Student: What surface does this minibinder cover on its target, a STAS/SEC14 domain-containing protein from Lysobacter?

The target: MSERPAYTLRFEPREQYLYAHVEGPEDTYEVSVAYWTEIEARCRADGVRRLLVVEELAGTAVPAEMADVVSALIAMGFRDMRIAYVDATEDAGLLVAAERRVTSAGLTGRVFRGEKEAERWLLADPVVVEPGQPAVAAACRAAEEATDGRCNSPVQALR

The starting binder: LDEQLLEAKLKLIKIFGREGWRKYLAEILRFLALANEVQQNPENPSIEKLEKMIEVLEILKEANKNNEKIKEEIEEIKEDVKEIIKEVKSQ

Predicted starting complex, target first:
């Protein structure tokens, strides 16, 4: 039995990334660290470098618990991965704080409210693209940094 | 190897609940990190890192010596890691 009663974890290999969907009745750090531990094991087995996680747990994590979950992610060594995390129902301030903690630890991860934005960011990885086309993607990112709404968010100043 | 270490990690995550998790966060995170480092070389798993995992479990067991259930659960994980060491050495 691979899942606990507290959550259901499903994986969907996609052409350029692994999709993971988590749902369940509680959003505790014990549940979160457990499902991230299973996600890491699957990524290791499949040799995955791009991961899209959609979480649909009921309830809202306590801020201190979310920081502890991020510390566990750092210890697991997701260092060589690009991770998009989606939680459409979570408090925006909590998501931004979690993203800041992840990026401050040197991980490549961002939080989103929707899958489409998450996938777009996940596949827009021009810095590691071979020397054929890096200038176009890099120029777009630099222009977005200067003018677009995400760059204008006070909590996104880390970028 | 990967299944055995995954199960050991999940067992440890569940021992302490919310309050105990916070008290032993550093030890739990070190155990997870060591296990994942061992898994990075599955054809030549580091016995040294596996022994360090047991050392972390011994620290947790001593800190919880007055709780027989937690001690028993930690000892079960230690036995699982010792079995992994035995299997690695027999190769």
């Amino acid at each position: 039995m691979s899942e606990r009663p507290a959550y259901t974890l499903r994986f969907e290999p996609r052409e350029q990334y692994l999709y993971a969907h988590v749902e369940g009745p509680e959003d505790t750090y014990e549940v979160s660290v457990a499902y991230w531990t299973e996600i890491e094991a699957r990524c290791r087995a499949d040799g995955v470098r791009r991961l899209l996680v959609v979480e649909e747990l009921a309830g809202t994590a306590v801020p201190a618990e979310m920081a502890d979950v991020v510390s566990a992610l750092i210890a697991m060594g997701f260092r060589d991965m690009r991770i998009a995390y989606v939680d459409a129902t979570e408090d925006a301030g909590l998501l931004v704080a979690a993203e800041r903690r992840v990026t401050s630890a040197g991980l490549t991860g961002r939080v989103f409210r929707g899958e489409k934005e998450a996938e777009r960011w996940l596949l827009a990885d021009p810095v590691v693209v071979e020397p054929g086309q890096p200038a176009v993607a890099a120029a777009c990112r630099a222009a977005e940094e200067a003018t677009d709404g995400r760059c204008n968010s006070p909590v996104q100043a880390l970028r | 190897l990967d299944e055995q270490l995954l199960e050991a990690k999940l067992k440890l995550i569940k021992i302490f609940g919310r309050e105990g998790w916070r008290k032993y966060l550093a030890e739990i995170l070190r155990f997870l990190a060591l296990a994942n480092e061992v898994q990075q070389n599955p054809e030549n798993p580091s016995i040294e890192k596996l022994e360090k995992m047991i050392e972390v479990l011994e620290i947790l067991k001593e800190a919880n010596k007055n709780n027989e259930k937690i001690k028993e659960e930690i000892e079960e994980i230690k036995e699982d890691v010792k079995e992994i060491i035995k299997e690695v050495k027999s190769q």

Tutor: A mostly helical face. Binder helix 1 lies across target Val33, Ala34, Thr37 and Ala41, while helix 2 reaches Tyr29, Arg44 and the stretch from Glu65 to Met76. All structures and binding outcomes here are computed, not measured.

Student: The first step changes binder arginine 22, which grazes target Tyr29 and Glu65, to leucine. Does that damage binding?

Tutor: It does; predicted binding suffers, and no reliable pose emerges. This site may prefer a polar side chain. The template, our best design so far, remains the starting sequence.

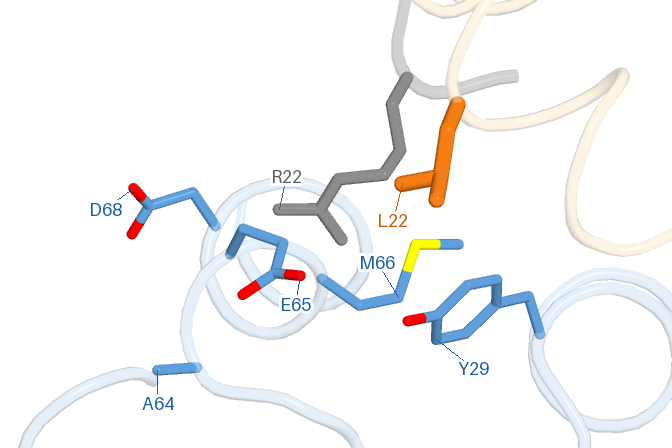
Arginine 22 (gray) to leucine (orange), with target residues including Tyr29 and Glu65 (blue). Each close-up shows one of several predicted models, with close polar atoms joined by dashes; the discussion ignores those that don't recur across predictions.

Student: Binder Leu6 rests on target Thr37 and Ala41. Which way does affinity move with leucine 6 to methionine?

Tutor: Predicted affinity stays about level, so the template stands. Methionine meets target Glu40, Ala41 and Arg44, but the pose shifts and binder Asn36 loses its hydrogen bond to target Met76. Gain and loss may cancel.

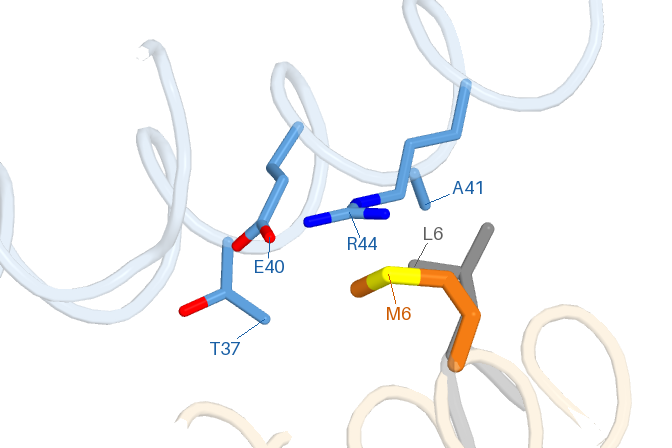
Leucine 6 to methionine near target Thr37, Glu40, Ala41 and Arg44, with the old binder overlaid on the new pose.

Student: Binder Ile13 sits against target Val33 and Thr37. Is isoleucine 13 to methionine affinity-enhancing, affinity-reducing or neutral?

Tutor: Affinity-reducing, by prediction, with no dependable placement. The patch probably suits a compact, branched side chain better than a long, flexible one.

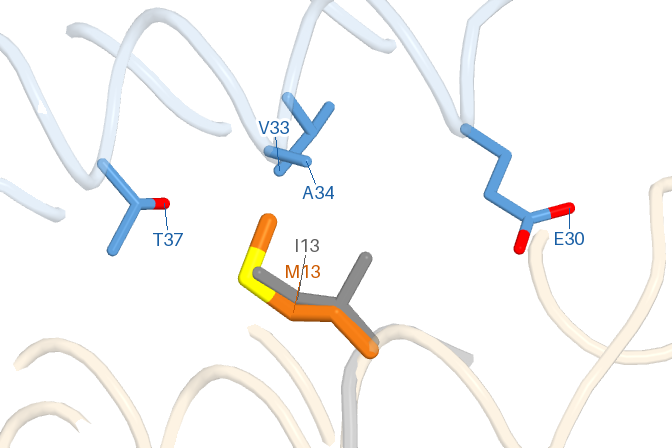
Isoleucine 13 to methionine, overlaid on the earlier pose, near target Val33 and Thr37.

Student: Does arginine 22 to histidine, at that light contact with target Tyr29 and Glu65, hurt binding?

Tutor: It doesn't; modelled binding is stable, and the template keeps arginine. Histidine brushes the same residues plus target Asp68, consistent with a peripheral site that accepts polar groups.

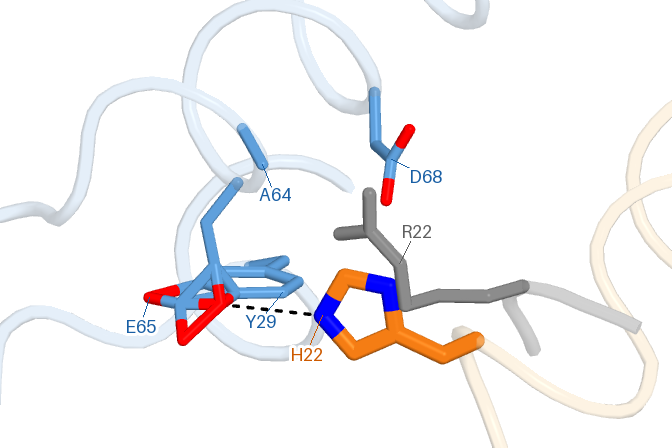
Arginine 22 to histidine, near target Tyr29, Glu65 and Asp68.

Student: Where does affinity go with isoleucine 28 to leucine, glutamine 40 to glutamate and asparagine 66 to aspartate together? Of these, only Gln40 reaches the target, skimming Arg44.

Tutor: Upward, in the prediction, and all three enter the template. Binder Glu40 forms a salt bridge with target Arg79, while the other two make no lasting contact. The bridge is a plausible cause, but no substitution is isolated here.

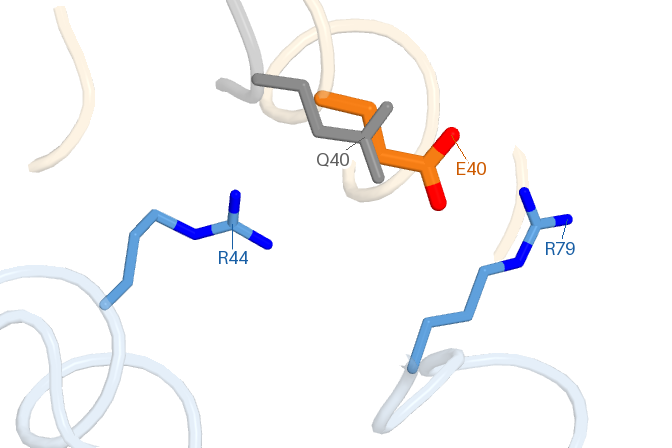
Glutamine 40 to glutamate, with target Arg44 and Arg79.

Student: Binder Leu29, in helix 2, lies against target Ser71 and Ala72. How would you classify leucine 29 to methionine?

Tutor: As reducing predicted affinity. Methionine keeps Ala72 but loses Ser71, so leucine's forked tip seems to cover these small residues better.

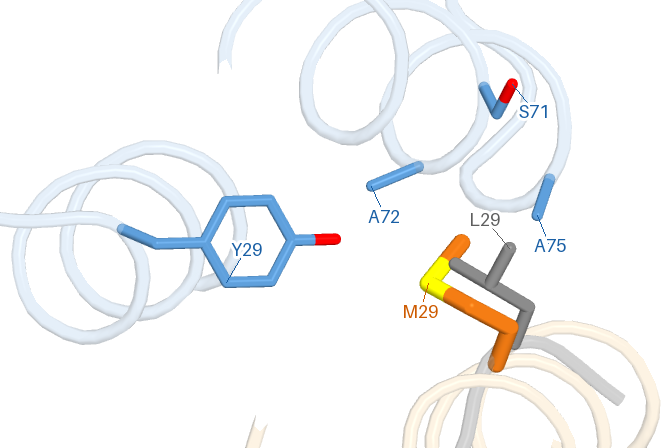
Leucine 29 to methionine, near target Ser71 and Ala72.

Student: Does leucine 6 to phenylalanine, at the contact with target Thr37 and Ala41, impair binding?

Tutor: It does; predicted binding suffers badly, leaving no trustworthy pose. Since flexible methionine is tolerated, the rigid ring is probably too bulky.

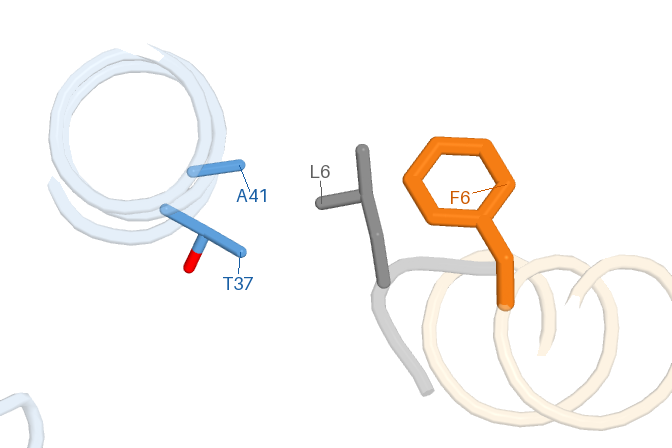
Leucine 6 to phenylalanine, with target Thr37 and Ala41.

Student: Binder Leu32 only just reaches target Val33. Which direction does affinity take with leucine 32 to glutamate?

Tutor: Steeply downward, as computed, and the binder's placement becomes uncertain. Glutamate would likely bury a charge in largely nonpolar surroundings.

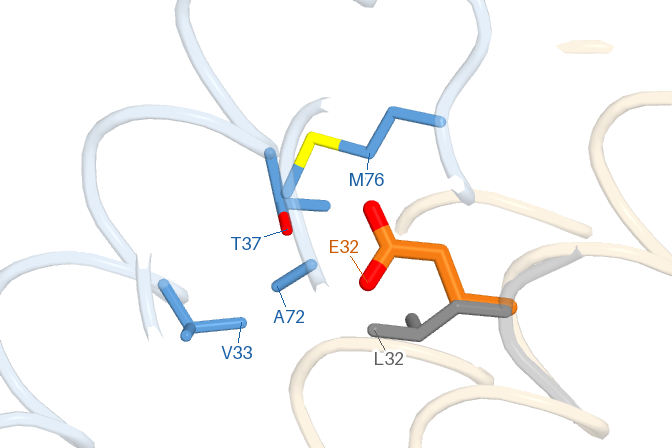
Leucine 32 to glutamate, overlaid on the earlier pose, near target Val33, Thr37, Ala72 and Met76.

Student: How does leucine 29 to phenylalanine rate, where leucine meets target Ser71 and Ala72?

Tutor: Strongly affinity-reducing in the prediction, without a convincing pose. There is probably too little room for a ring against that helix.

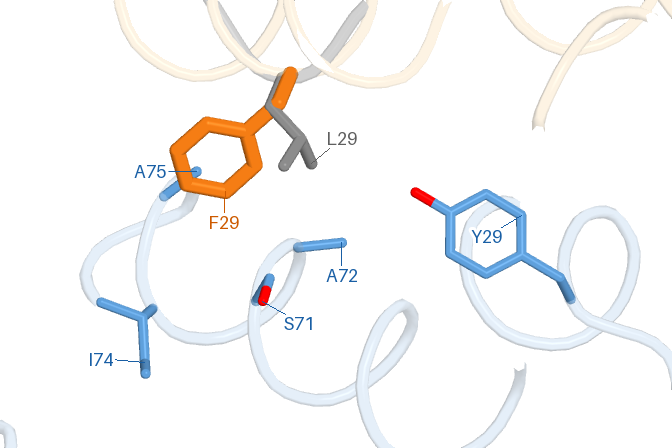
Leucine 29 to phenylalanine, overlaid on the earlier pose, near target Ser71, Ala72 and Ala75.

Student: Binder Asn36 touches target Met76 and hydrogen-bonds to its backbone. Is asparagine 36 to histidine damaging?

Tutor: It isn't; predicted binding improves, and His36 joins the template. It keeps both interactions and adds target Gly77, so the ring apparently covers more surface while preserving the hydrogen bond.

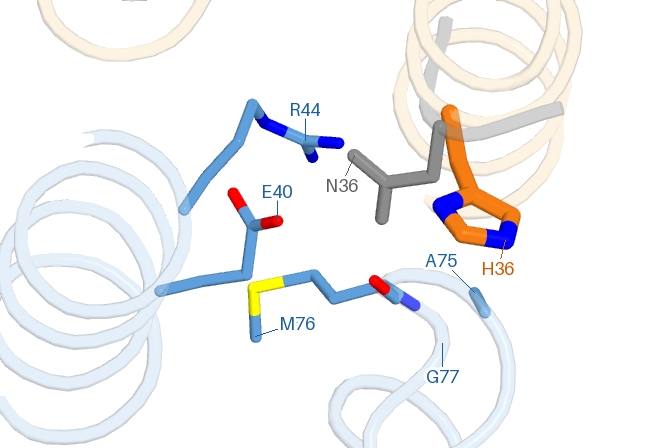
Asparagine 36 to histidine, near target Arg44, Met76 and Gly77.

Student: Binder Lys14, in helix 1, has no regular target contact. Where does lysine 14 to phenylalanine send affinity?

Tutor: Downward, by prediction, although the ring reaches target Ala6, Tyr7, Glu30 and Ala34. Those added contacts don't explain the loss.

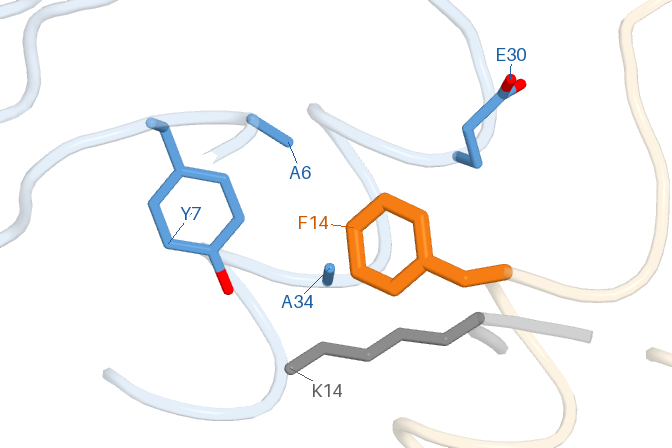
Lysine 14 to phenylalanine, with target Ala6, Tyr7, Glu30 and Ala34.

Student: Binder Arg22 now just brushes target Tyr29. How would you class arginine 22 to valine?

Tutor: As sharply reducing computed affinity. Valine makes no sustained target contact. Like leucine it removes polarity, and its poor fit to helices may also unsettle helix 2.

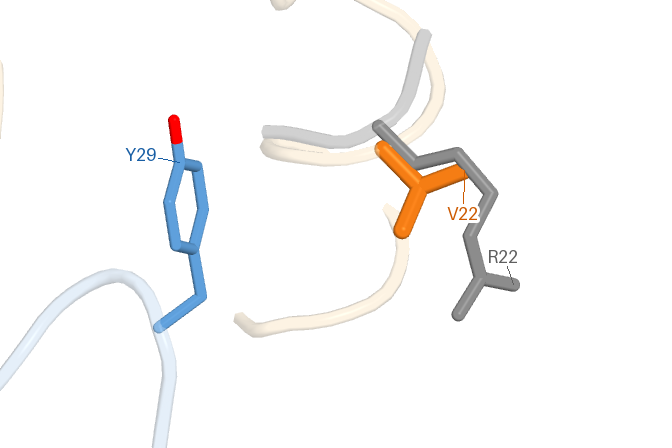
Arginine 22 to valine, with target Tyr29.

Student: Binder Leu25 leans on target Asp68. Does leucine 25 to lysine weaken binding?

Tutor: It doesn't; modelled binding improves, and the template takes Lys25. Lysine still lies against Asp68 and adds a salt bridge to it, likely a better match for an acidic partner. Binder Arg18 also settles against target Glu65.

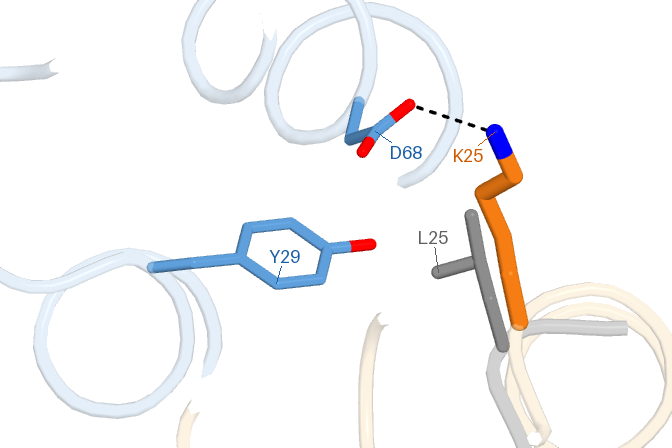
Leucine 25 to lysine, with target Tyr29 and Asp68.

Student: Binder Lys52, in helix 3, has no stable target contact. Which way does affinity move with lysine 52 to glutamate?

Tutor: Upward, as predicted, so Glu52 is carried forward. It makes no stable contact either. Elsewhere, binder Arg18, Leu28 and Leu32 gain target Thr28, Tyr29 and Met76 respectively, while binder Trp21 loses target Val33. The effect looks indirect, and its cause is unclear.

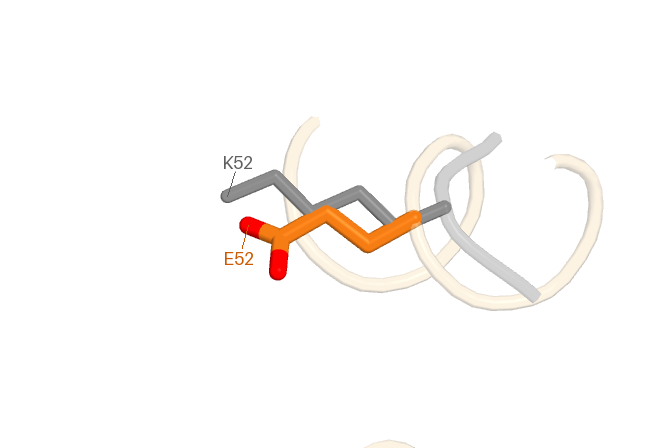
Lysine 52 to glutamate, with no target residue near enough to draw.

Student: Binder Glu40 now forms a salt bridge with target Arg44. Which class does glutamate 40 to asparagine fall into?

Tutor: Affinity-reducing, by prediction. A hydrogen bond replaces the bridge. Binder Trp21 regains target Val33, but contacts with target Thr28, Tyr29 and Glu30 drop away. Losing both charge and reach probably costs it.

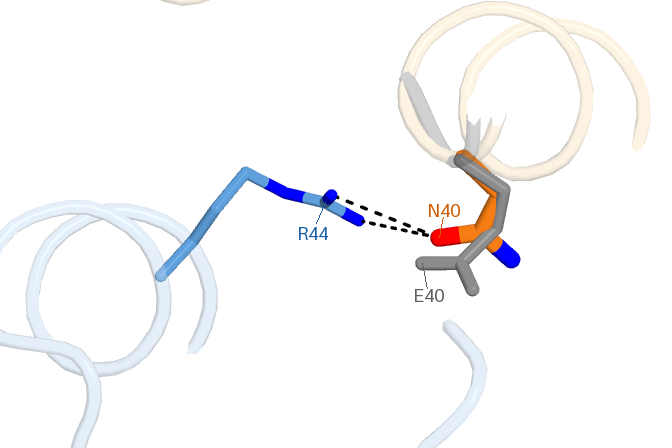
Glutamate 40 to asparagine, with target Arg44.

Student: Binder Gln39 lies against target Arg44, with a backbone hydrogen bond. Does glutamine 39 to phenylalanine harm binding?

Tutor: It does; predicted binding suffers. The ring still touches Arg44, but that hydrogen bond goes, as does one from binder His36. Among other shifts, binder Asp2 gains a bridge to Arg44, while binder Lys9 brings a like charge close to it. The arginine seems to prefer its original polar partners.

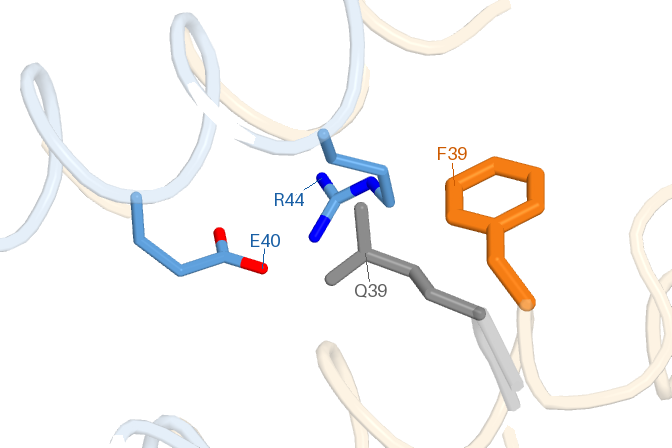
Glutamine 39 to phenylalanine, with target Glu40 and Arg44.

Student: This step combines arginine 18 to lysine, leucine 29 to valine and glutamate 40 to glutamine. Arg18 touches target Thr28 and bridges to Glu65, Leu29 covers target Ser71 and Ala72, and Glu40 pairs with target Arg44. Where does affinity go?

Tutor: Nowhere much, in the prediction, so the template stays. Lys18 keeps target Thr28, bridges to Glu26 and makes a backbone hydrogen bond with Glu30, while Val29 and Gln40 only skim the target. Gains may offset losses, but the effects can't be separated.

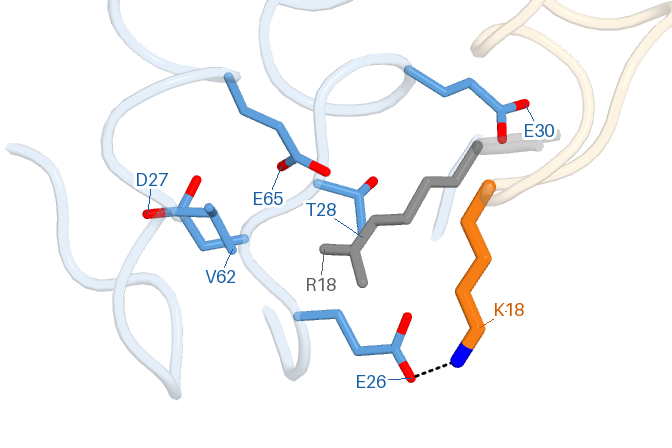
Arginine 18 to lysine, near target Glu26, Thr28, Glu30 and Glu65.

Student: Which design comes out best overall?

Tutor: The one carrying Lys25, Leu28, His36, Glu40, Glu52 and Asp66. It is predicted to bind far better than the start, with a confidently modelled interface.

Its sequence: LDEQLLEAKLKLIKIFGREGWRKYKAELLRFLALAHEVQENPENPSIEKLEEMIEVLEILKEANKDNEKIKEEIEEIKEDVKEIIKEVKSQ

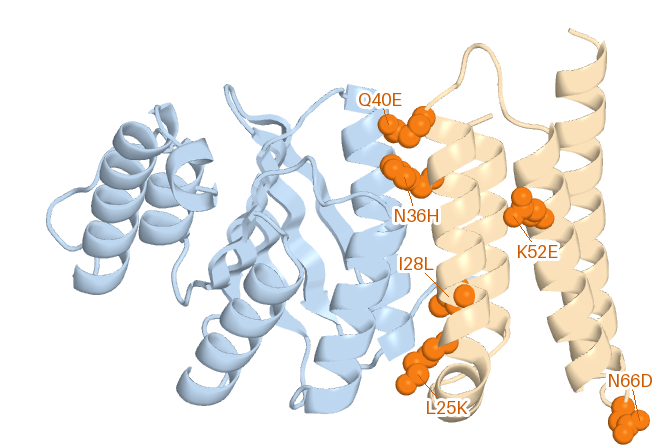
The final complex, with the target pale blue, the binder pale orange and side chains that differ from the start as orange spheres.

Student: So what does this target want from a binder?

Tutor: The predictions favor medium-sized aliphatic side chains in the middle of the interface. Binder Leu6, Leu10 and Ile13 cover the target helix around Ala34 and Thr37, while binder Leu29 and Leu32 meet target Ser71, Ala72 and Met76. Binder Trp21 and Leu28 rest on target Tyr29, and binder Ala33 on target Ala75, though none of these three is tested alone.

Around that, they favor matched charges: binder Lys9, Arg18 and Lys25 opposite target Glu40, Glu65 and Asp68. Binder His36, Gln39 and Glu40 give target Arg44 polar partners, with His36 also bonding to the backbone of target Met76.

They disfavor phenylalanine at binder positions 6, 14, 29 and 39, methionine at 13 and 29, glutamate at 32, asparagine at 40, and leucine or valine at 22. A residue with little target contact can still matter, and extra contact alone doesn't ensure better predicted binding.